Biochemist: The target is bacterial phosphopantetheine adenylyltransferase: MRRAVCPGSYDPVTNGHLDIIERASKLFDEVVVAVLINKSKKSLFSVEERLEMLREVTEPWPNVRIDAWHGLLVDYCRTNGIGAIVKGLRAVSDFDYELQMAQMNQQLSGVETMFMSTNPQYSFLASSLVKEVATYGGDVSDLVPAKIEQRLRERLAERA

The starting nanobody, numbered sequentially, is: QVQLVESGGGLVQAGGSLRLSCAASESISSFYDVGWFRQAPGPEREFVATIFLRVDITYYRNSVKGRFTISRDNAKNTVYLQMNNMKPEDTAVYYCAAIKDIGGFRPSEYAYWGQGTQVTVSS

Modelled complex:
Amino acid sequence: MRRAVCPGSYDPVTNGHLDIIERASKLFDEVVVAVLINKSKKSLFSVEERLEMLREVTEPWPNVRIDAWHGLLVDYCRTNGIGAIVKGLRAVSDFDYELQMAQMNQQLSGVETMFMSTNPQYSFLASSLVKEVATYGGDVSDLVPAKIEQRLRERLAERA
Amino acid sequence: QVQLVESGGGLVQAGGSLRLSCAASESISSFYDVGWFRQAPGPEREFVATIFLRVDITYYRNSVKGRFTISRDNAKNTVYLQMNNMKPEDTAVYYCAAIKDIGGFRPSEYAYWGQGTQVTVSS
Repeated sequence: MRRAVCPGSYDPVTNGHLDIIERASKLFDEVVVAVLINKSKKSLFSVEERLEMLREVTEPWPNVRIDAWHGLLVDYCRTNGIGAIVKGLRAVSDFDYELQMAQMNQQLSGVETMFMSTNPQYSFLASSLVKEVATYGGDVSDLVPAKIEQRLRERLAERA
Repeated sequence: QVQLVESGGGLVQAGGSLRLSCAASESISSFYDVGWFRQAPGPEREFVATIFLRVDITYYRNSVKGRFTISRDNAKNTVYLQMNNMKPEDTAVYYCAAIKDIGGFRPSEYAYWGQGTQVTVSS
């Protein structure tokens, strides 16, 4: 079985993330969307909430599973039979860092990293941009699924 | 062979509480995920709650959040579902499920299932 992981914070999941997940689901027997827990980082949504959002938006893809992890990604890959890390590339500066990480992960465990060029319409899209635009009342309806936009508006209203 | 045995089901009045138990034939720390699912009259089992044992994260269906609590007792090899403020729509057969791999939220993702225990909430 060819199993891949799409790792990230997913805070929240965006249409850019979903483009990569859907394309990966067509290339591998199984894709795991793994929420990486960073305890030192403030998040807008709890891990539970991020898992809930991911379940709702990935439901159409039956070979996509959702999981959470804290620890080294290479350890996750080793213990779960994951041969490939799939990442979207958006900018040149991201590529230098991602290449260094891919080389380190391959040396540590033999796991390969597959880079996918992002859909051009999402080339600048990150969760941080979505959060910033929404915080100042901007329209994010083309950047995230409708249910995610609704959750984002509700969360920001709670903090207002 | 992994065996899961549910207990604690029964009849309860609306607003009442029940605690379900899922006893495993082996250490629950050998599982990645343990979940509770339920089936009302109709064809589909629906997700109720999951505990991701490796990261100690719990997750609940929206309609039970704040009312139900999943927990574990490693010494007794048991996972619990505490159900408070029960409503007639909670009436269903409740199933415990587990897997030694990545599970998630779909019934089809779980390898081991209990026999089910009936929960009936009278109005």

Structural biologist: All the structures and binding effects here come from computation, not measurement.

Biochemist: Could G104R, F105W and E109D cost the binder some of its grip?

Structural biologist: Yes, the predicted grip loosens greatly. In CDR3, R104 and D109 form salt bridges with target E59 and R65, while W105 trades target I66 for L51. Elsewhere, binder Y32 and Y59 lose hydrogen bonds, but the contacts don't clearly explain so large a drop.

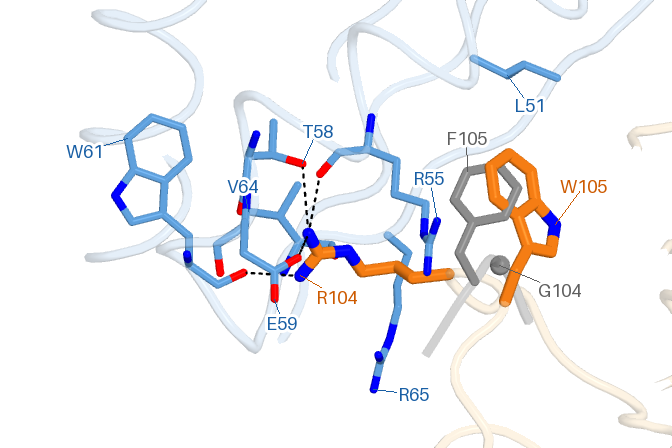
G104R and F105W by target L51, R55, E59 and R65, with old side chains gray, new ones orange and target residues blue. In every panel, a dashed line is a polar contact in that particular model; only those that persist from model to model count as bonds in the text.

Biochemist: I need to at least match the best design so far. Does the Y59H, D101G, R106P variant clear that bar?

Structural biologist: No, it falls far short, with no reliable binding mode predicted. It gives up the side chains that bonded to target R55, R3 and the backbone around T58. Proline may also distort CDR3.

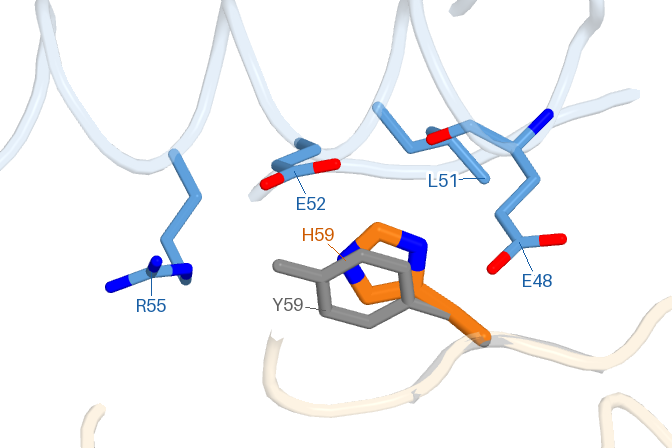
Y59H, overlaid on the earlier pose, near target E52 and R55.

Biochemist: With Y32H, F52I and F105W, would the complex be more or less stable?

Structural biologist: More stable in the model, so these mutations are carried forward. In CDR1, H32 hydrogen-bonds to target D67, where tyrosine reached the backbone of T79. I52 only grazes target L51, which phenylalanine rested against, and W105 lies against target R55 and E59. Binder E109 gains a salt bridge to target R65, while binder R54 loses its bridge to D67. No single mutation can take the credit.

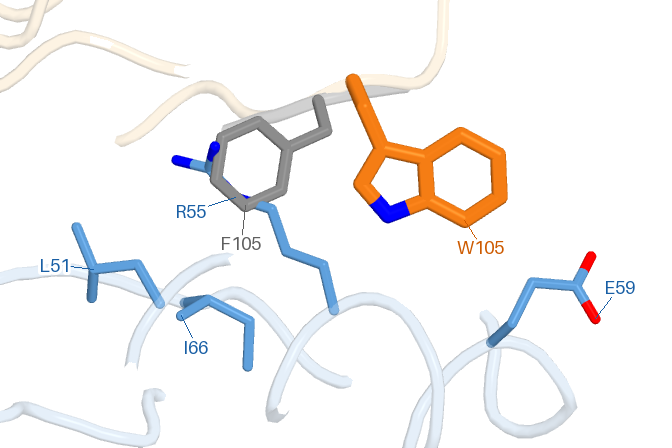
F105W among target L51, R55, E59 and I66.

Biochemist: After I52L, E109D and A111D, does binding go down?

Structural biologist: No, predicted binding stays level, and the mutations aren't kept. L52 sits as loosely as isoleucine did, and D111 makes no lasting contact. The shorter D109 stops packing against target R65 but preserves the salt bridge.

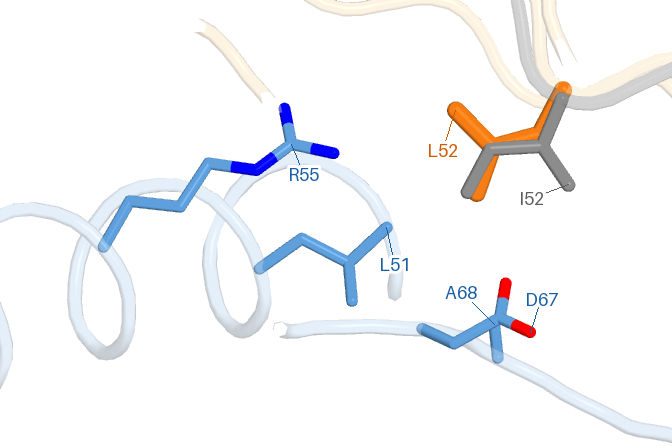
I52L near target L51, R55, D67 and A68.

Biochemist: What's the binding outcome of T50E, T58V and I102N?

Structural biologist: A large predicted reduction, with no dependable placement on the target. Binder I102 nestled among target V32, R65, D67 and N80, where polar asparagine is probably a poor substitute. Both CDR2 threonines made only glancing contact, though replacing them could disturb the nanobody itself.

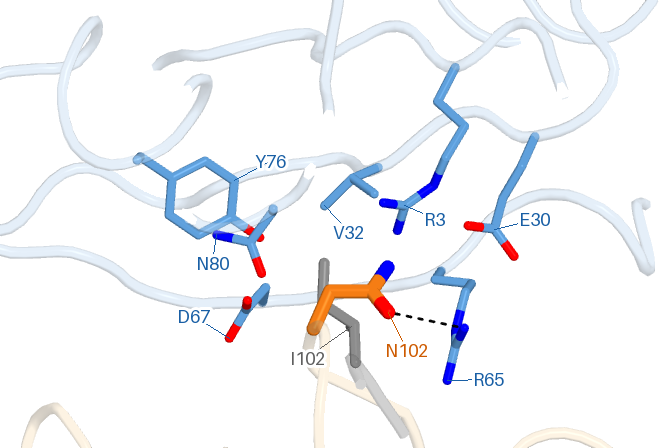
I102N by target V32, R65, D67 and N80.

Biochemist: Does the S29F, I52L, E109D variant outperform the best design so far?

Structural biologist: No, they are predicted to perform alike, so nothing changes. F29 finds no steady partner for its ring, L52 again skims the surface, and D109 holds the salt bridge to target R65.

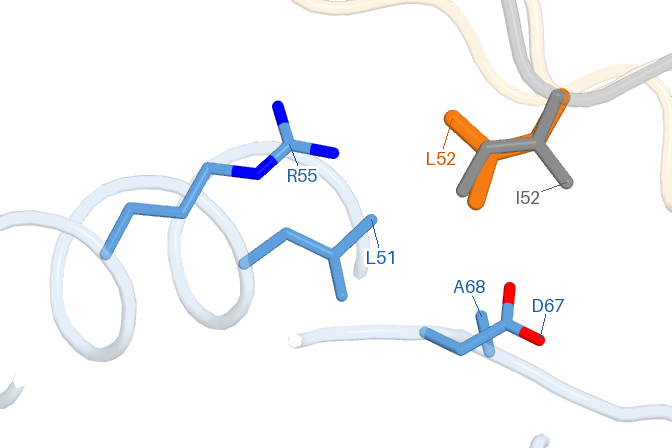
I52L beside target L51, R55, D67 and A68.

Biochemist: Could V55L, W105R and E109D weaken the grip?

Structural biologist: No, the modelled grip stays about as before, and the variant is set aside. L55 leans on target A68 instead of I37. R105 still lies against target E59 and hydrogen-bonds to the backbone of R55, so a long polar side chain can apparently stand in for tryptophan. D109 stays paired with target R65.

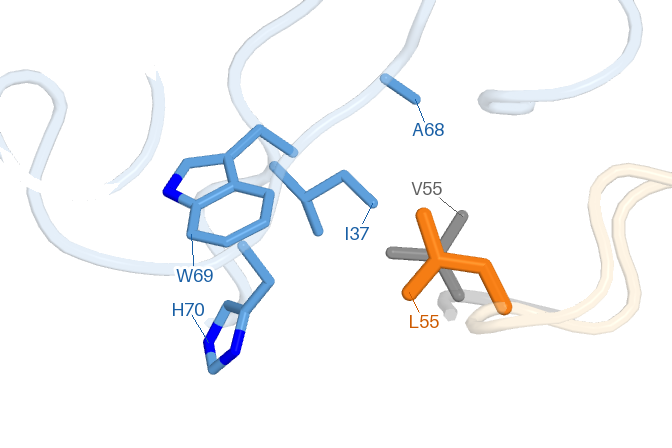
V55L by target I37, A68, W69 and H70.

Biochemist: Is the I57V, G104R, E109D variant at least as good as the best design so far?

Structural biologist: Yes, it is predicted to surpass that design, and takes its place. Where glycine had no steady contact, R104 hydrogen-bonds to target T58 and the backbone of R55 and V64, and lies along R65. The smaller V57 keeps target V47 but releases E48 and L51, and D109 now only brushes R65. The binder's framework joins in, with Y60 and N62 hydrogen-bonding to target E48 and E52. R104 looks useful, but G104R and E109D were also in the first variant, so context seems to matter.

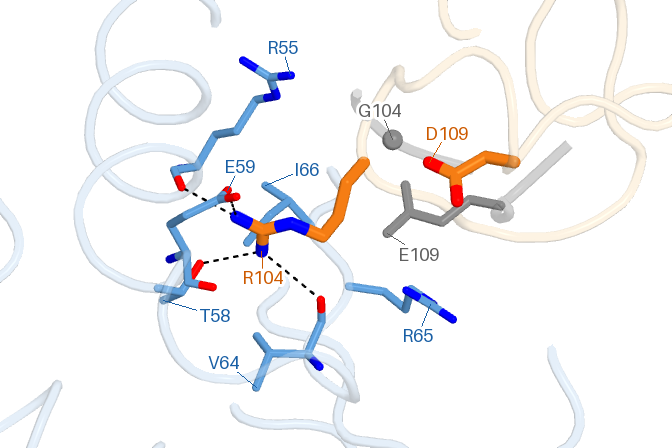
G104R and E109D by target R55, T58, V64 and R65.

Biochemist: Would H32L, T58K and I102M make the complex more or less stable?

Structural biologist: Far less stable by prediction, with no convincing arrangement. Leucine cannot make histidine's hydrogen bond to target D67, and flexible methionine may fit beside target V32 less well than branched isoleucine. Binder T58 had only grazed target E48.

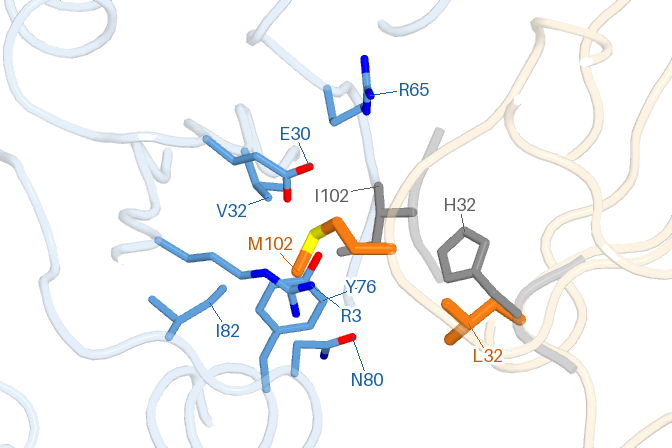
I102M and H32L near target V32, R65, Y76 and N80.

Biochemist: Does binding drop after I52F, I102V and G103R?

Structural biologist: Yes, computed binding drops sharply. F52 gains packing against target L51 and D67, but the shorter V102 no longer reaches V32 or N80. R103 loses glycine's backbone hydrogen bond to target I66, perhaps because a side chain keeps the loop from approaching that strand.

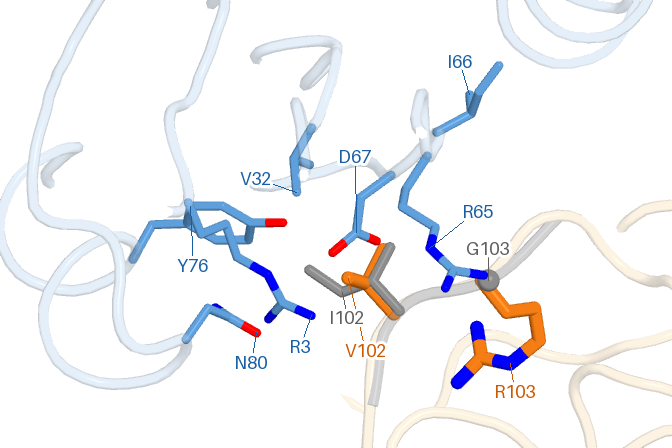
I102V and G103R by target V32, R65, I66 and D67.

Biochemist: What do I52R, T58Y and I102A do to binding?

Structural biologist: They are expected to reduce it greatly. R52 gains a hydrogen bond to the backbone of target I66, and Y58 remains marginal. A102 packs only against target D67, giving up most of isoleucine's contact, and the framework hydrogen bonds to target E48 and E52 disappear.

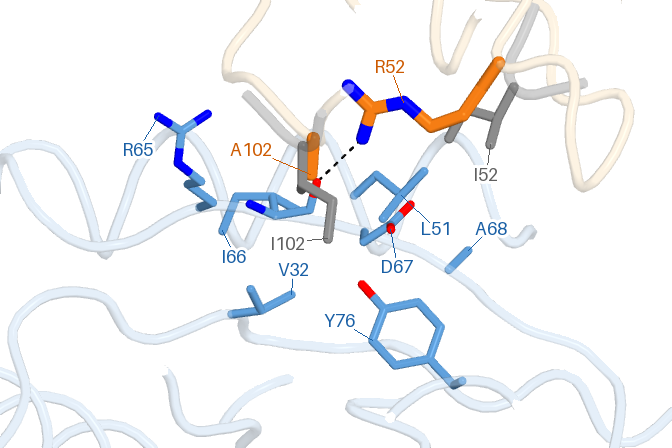
I102A and I52R near target V32, R65, I66 and D67.

Biochemist: Does the H32Y, R104N, R106K variant beat the best design so far?

Structural biologist: No, it underperforms badly in the prediction. Y32 preserves the contacts with target D67, but N104 loses the hydrogen bonds to target R55 and T58. K106 loses the salt bridge to target E59 despite keeping its charge, which suggests that arginine's reach and shape matter.

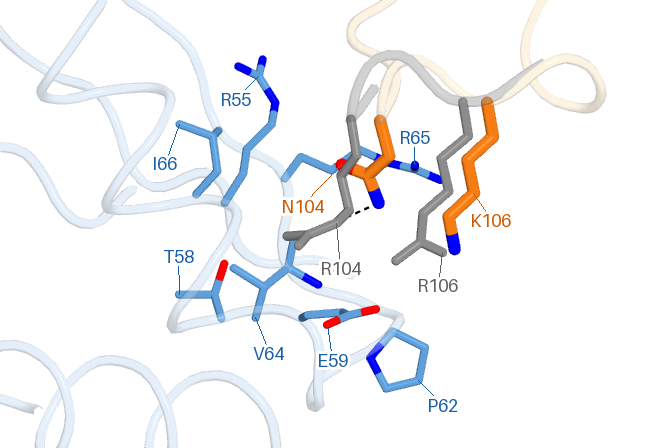
R104N and R106K by target R55, T58, E59 and V64.

Biochemist: Could V55T, G103N and W105F loosen the binder's hold?

Structural biologist: Yes, the predicted hold is far weaker, and no trustworthy pose emerges. Threonine brings a hydroxyl to where valine met target I37, A68, W69 and H70. Asparagine may disrupt the backbone pairing with target I66, and phenylalanine offers L51 and R55 a smaller ring.

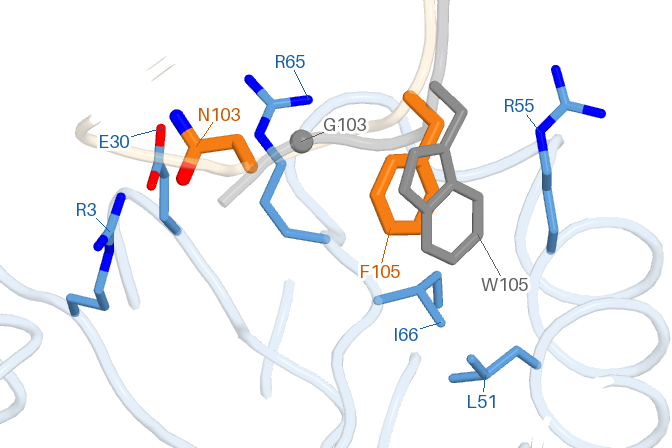
W105F and G103N, overlaid on the earlier pose, near target L51, R55 and I66.

Biochemist: Does the V55I, D101T, R104Y variant measure up to the best design so far?

Structural biologist: No, it is predicted to fall well short. I55 loses target I37 and H70, and T101 loses the salt bridge to target R3. Y104 makes extensive contacts, including hydrogen bonds to target R55 and T58, so a well-connected residue doesn't guarantee a better design.

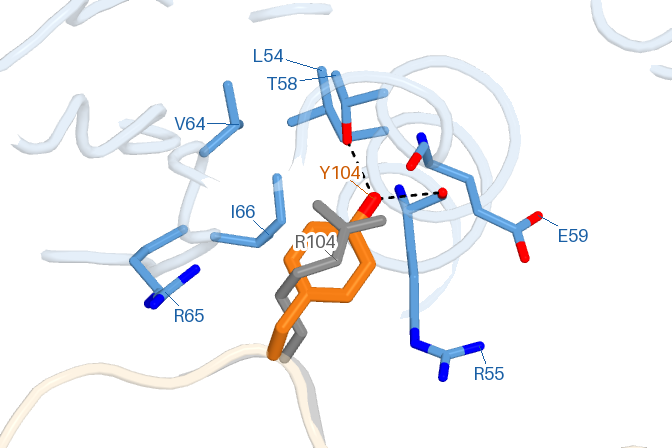
R104Y among target R55, T58, E59, V64 and R65.

Biochemist: If V57T, I102L and G103E went in, would stability rise or fall?

Structural biologist: Modelled stability falls steeply, leaving the binding mode uncertain. Threonine adds polarity beside target V47, leucine reshapes the contact with V32, and glutamate puts bulk and charge where glycine met the target's backbone. Any of these could contribute.

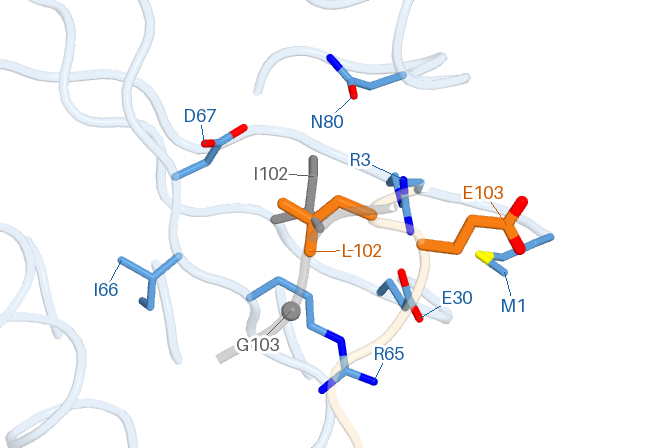
I102L and G103E, overlaid on the earlier pose, by target R65, I66 and D67.

Biochemist: After T58N, I102Y and R104E, does binding go down?

Structural biologist: Yes, far down in the prediction, with no settled pose. Tyrosine may be too bulky for isoleucine's site, and glutamate's side chain cannot donate the hydrogen bonds that arginine gave the target's backbone. Binder T58 had little contact to lose.

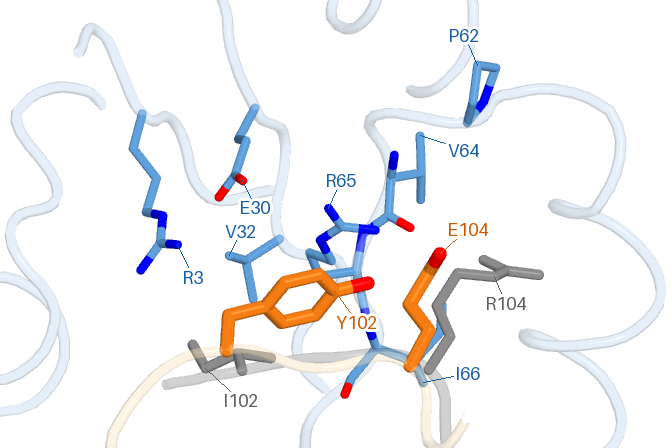
I102Y and R104E, overlaid on the earlier pose, near target V32, V64 and R65.

Biochemist: What's the outcome of I52L, G103Y and R104Y?

Structural biologist: A large reduction in computed binding. Y103 loses the backbone bond to target I66, and Y104 rests on target R65 without arginine's hydrogen bonds. L52 changes little and was tolerated earlier, which points to the CDR3 mutations.

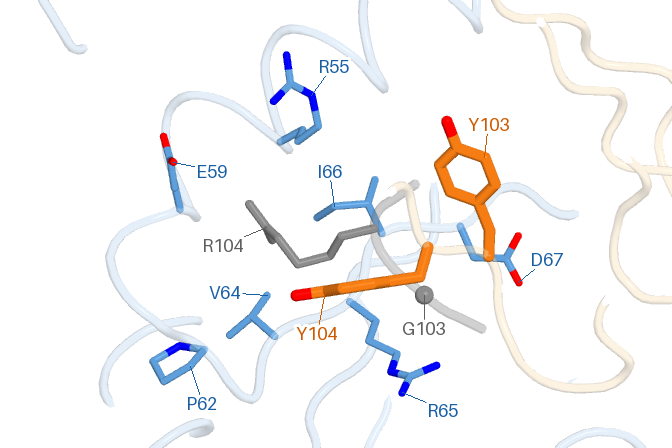
R104Y and G103Y by target R55, R65, I66 and D67.

Biochemist: Does the L53M, I99A, D101S variant outperform the best design so far?

Structural biologist: No, their predicted binding is similar. Binder positions 53 and 99 have no lasting target contact before or after. S101 gives up the salt bridge to target R3 but also removes a negative charge near target E30, and these effects may cancel.

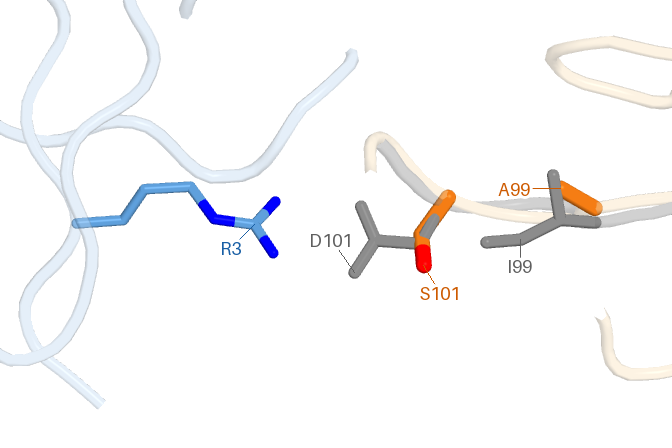
D101S and I99A with target R3.

Biochemist: Which design is best overall?

Structural biologist: The one carrying Y32H, F52I, I57V, G104R, F105W and E109D. It is predicted to bind far better than the start, with a confidently modelled interface: QVQLVESGGGLVQAGGSLRLSCAASESISSFHDVGWFRQAPGPEREFVATIILRVDVTYYRNSVKGRFTISRDNAKNTVYLQMNNMKPEDTAVYYCAAIKDIGRWRPSDYAYWGQGTQVTVSS

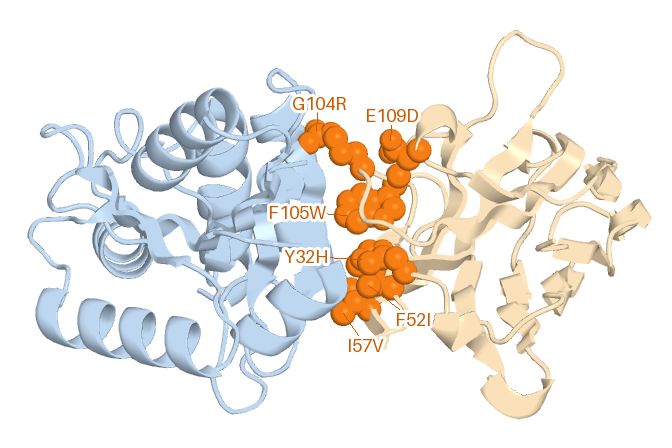
The final complex, with the target pale blue, the binder pale orange and side chains that differ from the start as orange spheres.

Biochemist: What does this target want from a binder?

Structural biologist: The predictions favor a CDR3 fitted closely against the target's V64 to D67 strand and the neighboring helix. That means branched, hydrophobic isoleucine at binder position 102, glycine at 103 for backbone pairing, arginine at 104 to donate hydrogen bonds, a large side chain such as tryptophan at 105, and arginine at 106 facing target E59.

Around that core, they favor a hydrogen-bonding ring at binder position 32 for target D67, compact hydrophobic residues at 55 and 57, and framework Y60, N62 and K65 engaging target E48 and E52. Binder positions 29, 53, 99, 101 and 111 tolerate some change, as do 52 and 109 with conservative swaps.

They argue against replacing binder I102, G103 or R104. Every variant that does so is predicted to be far worse, although each also carries other mutations.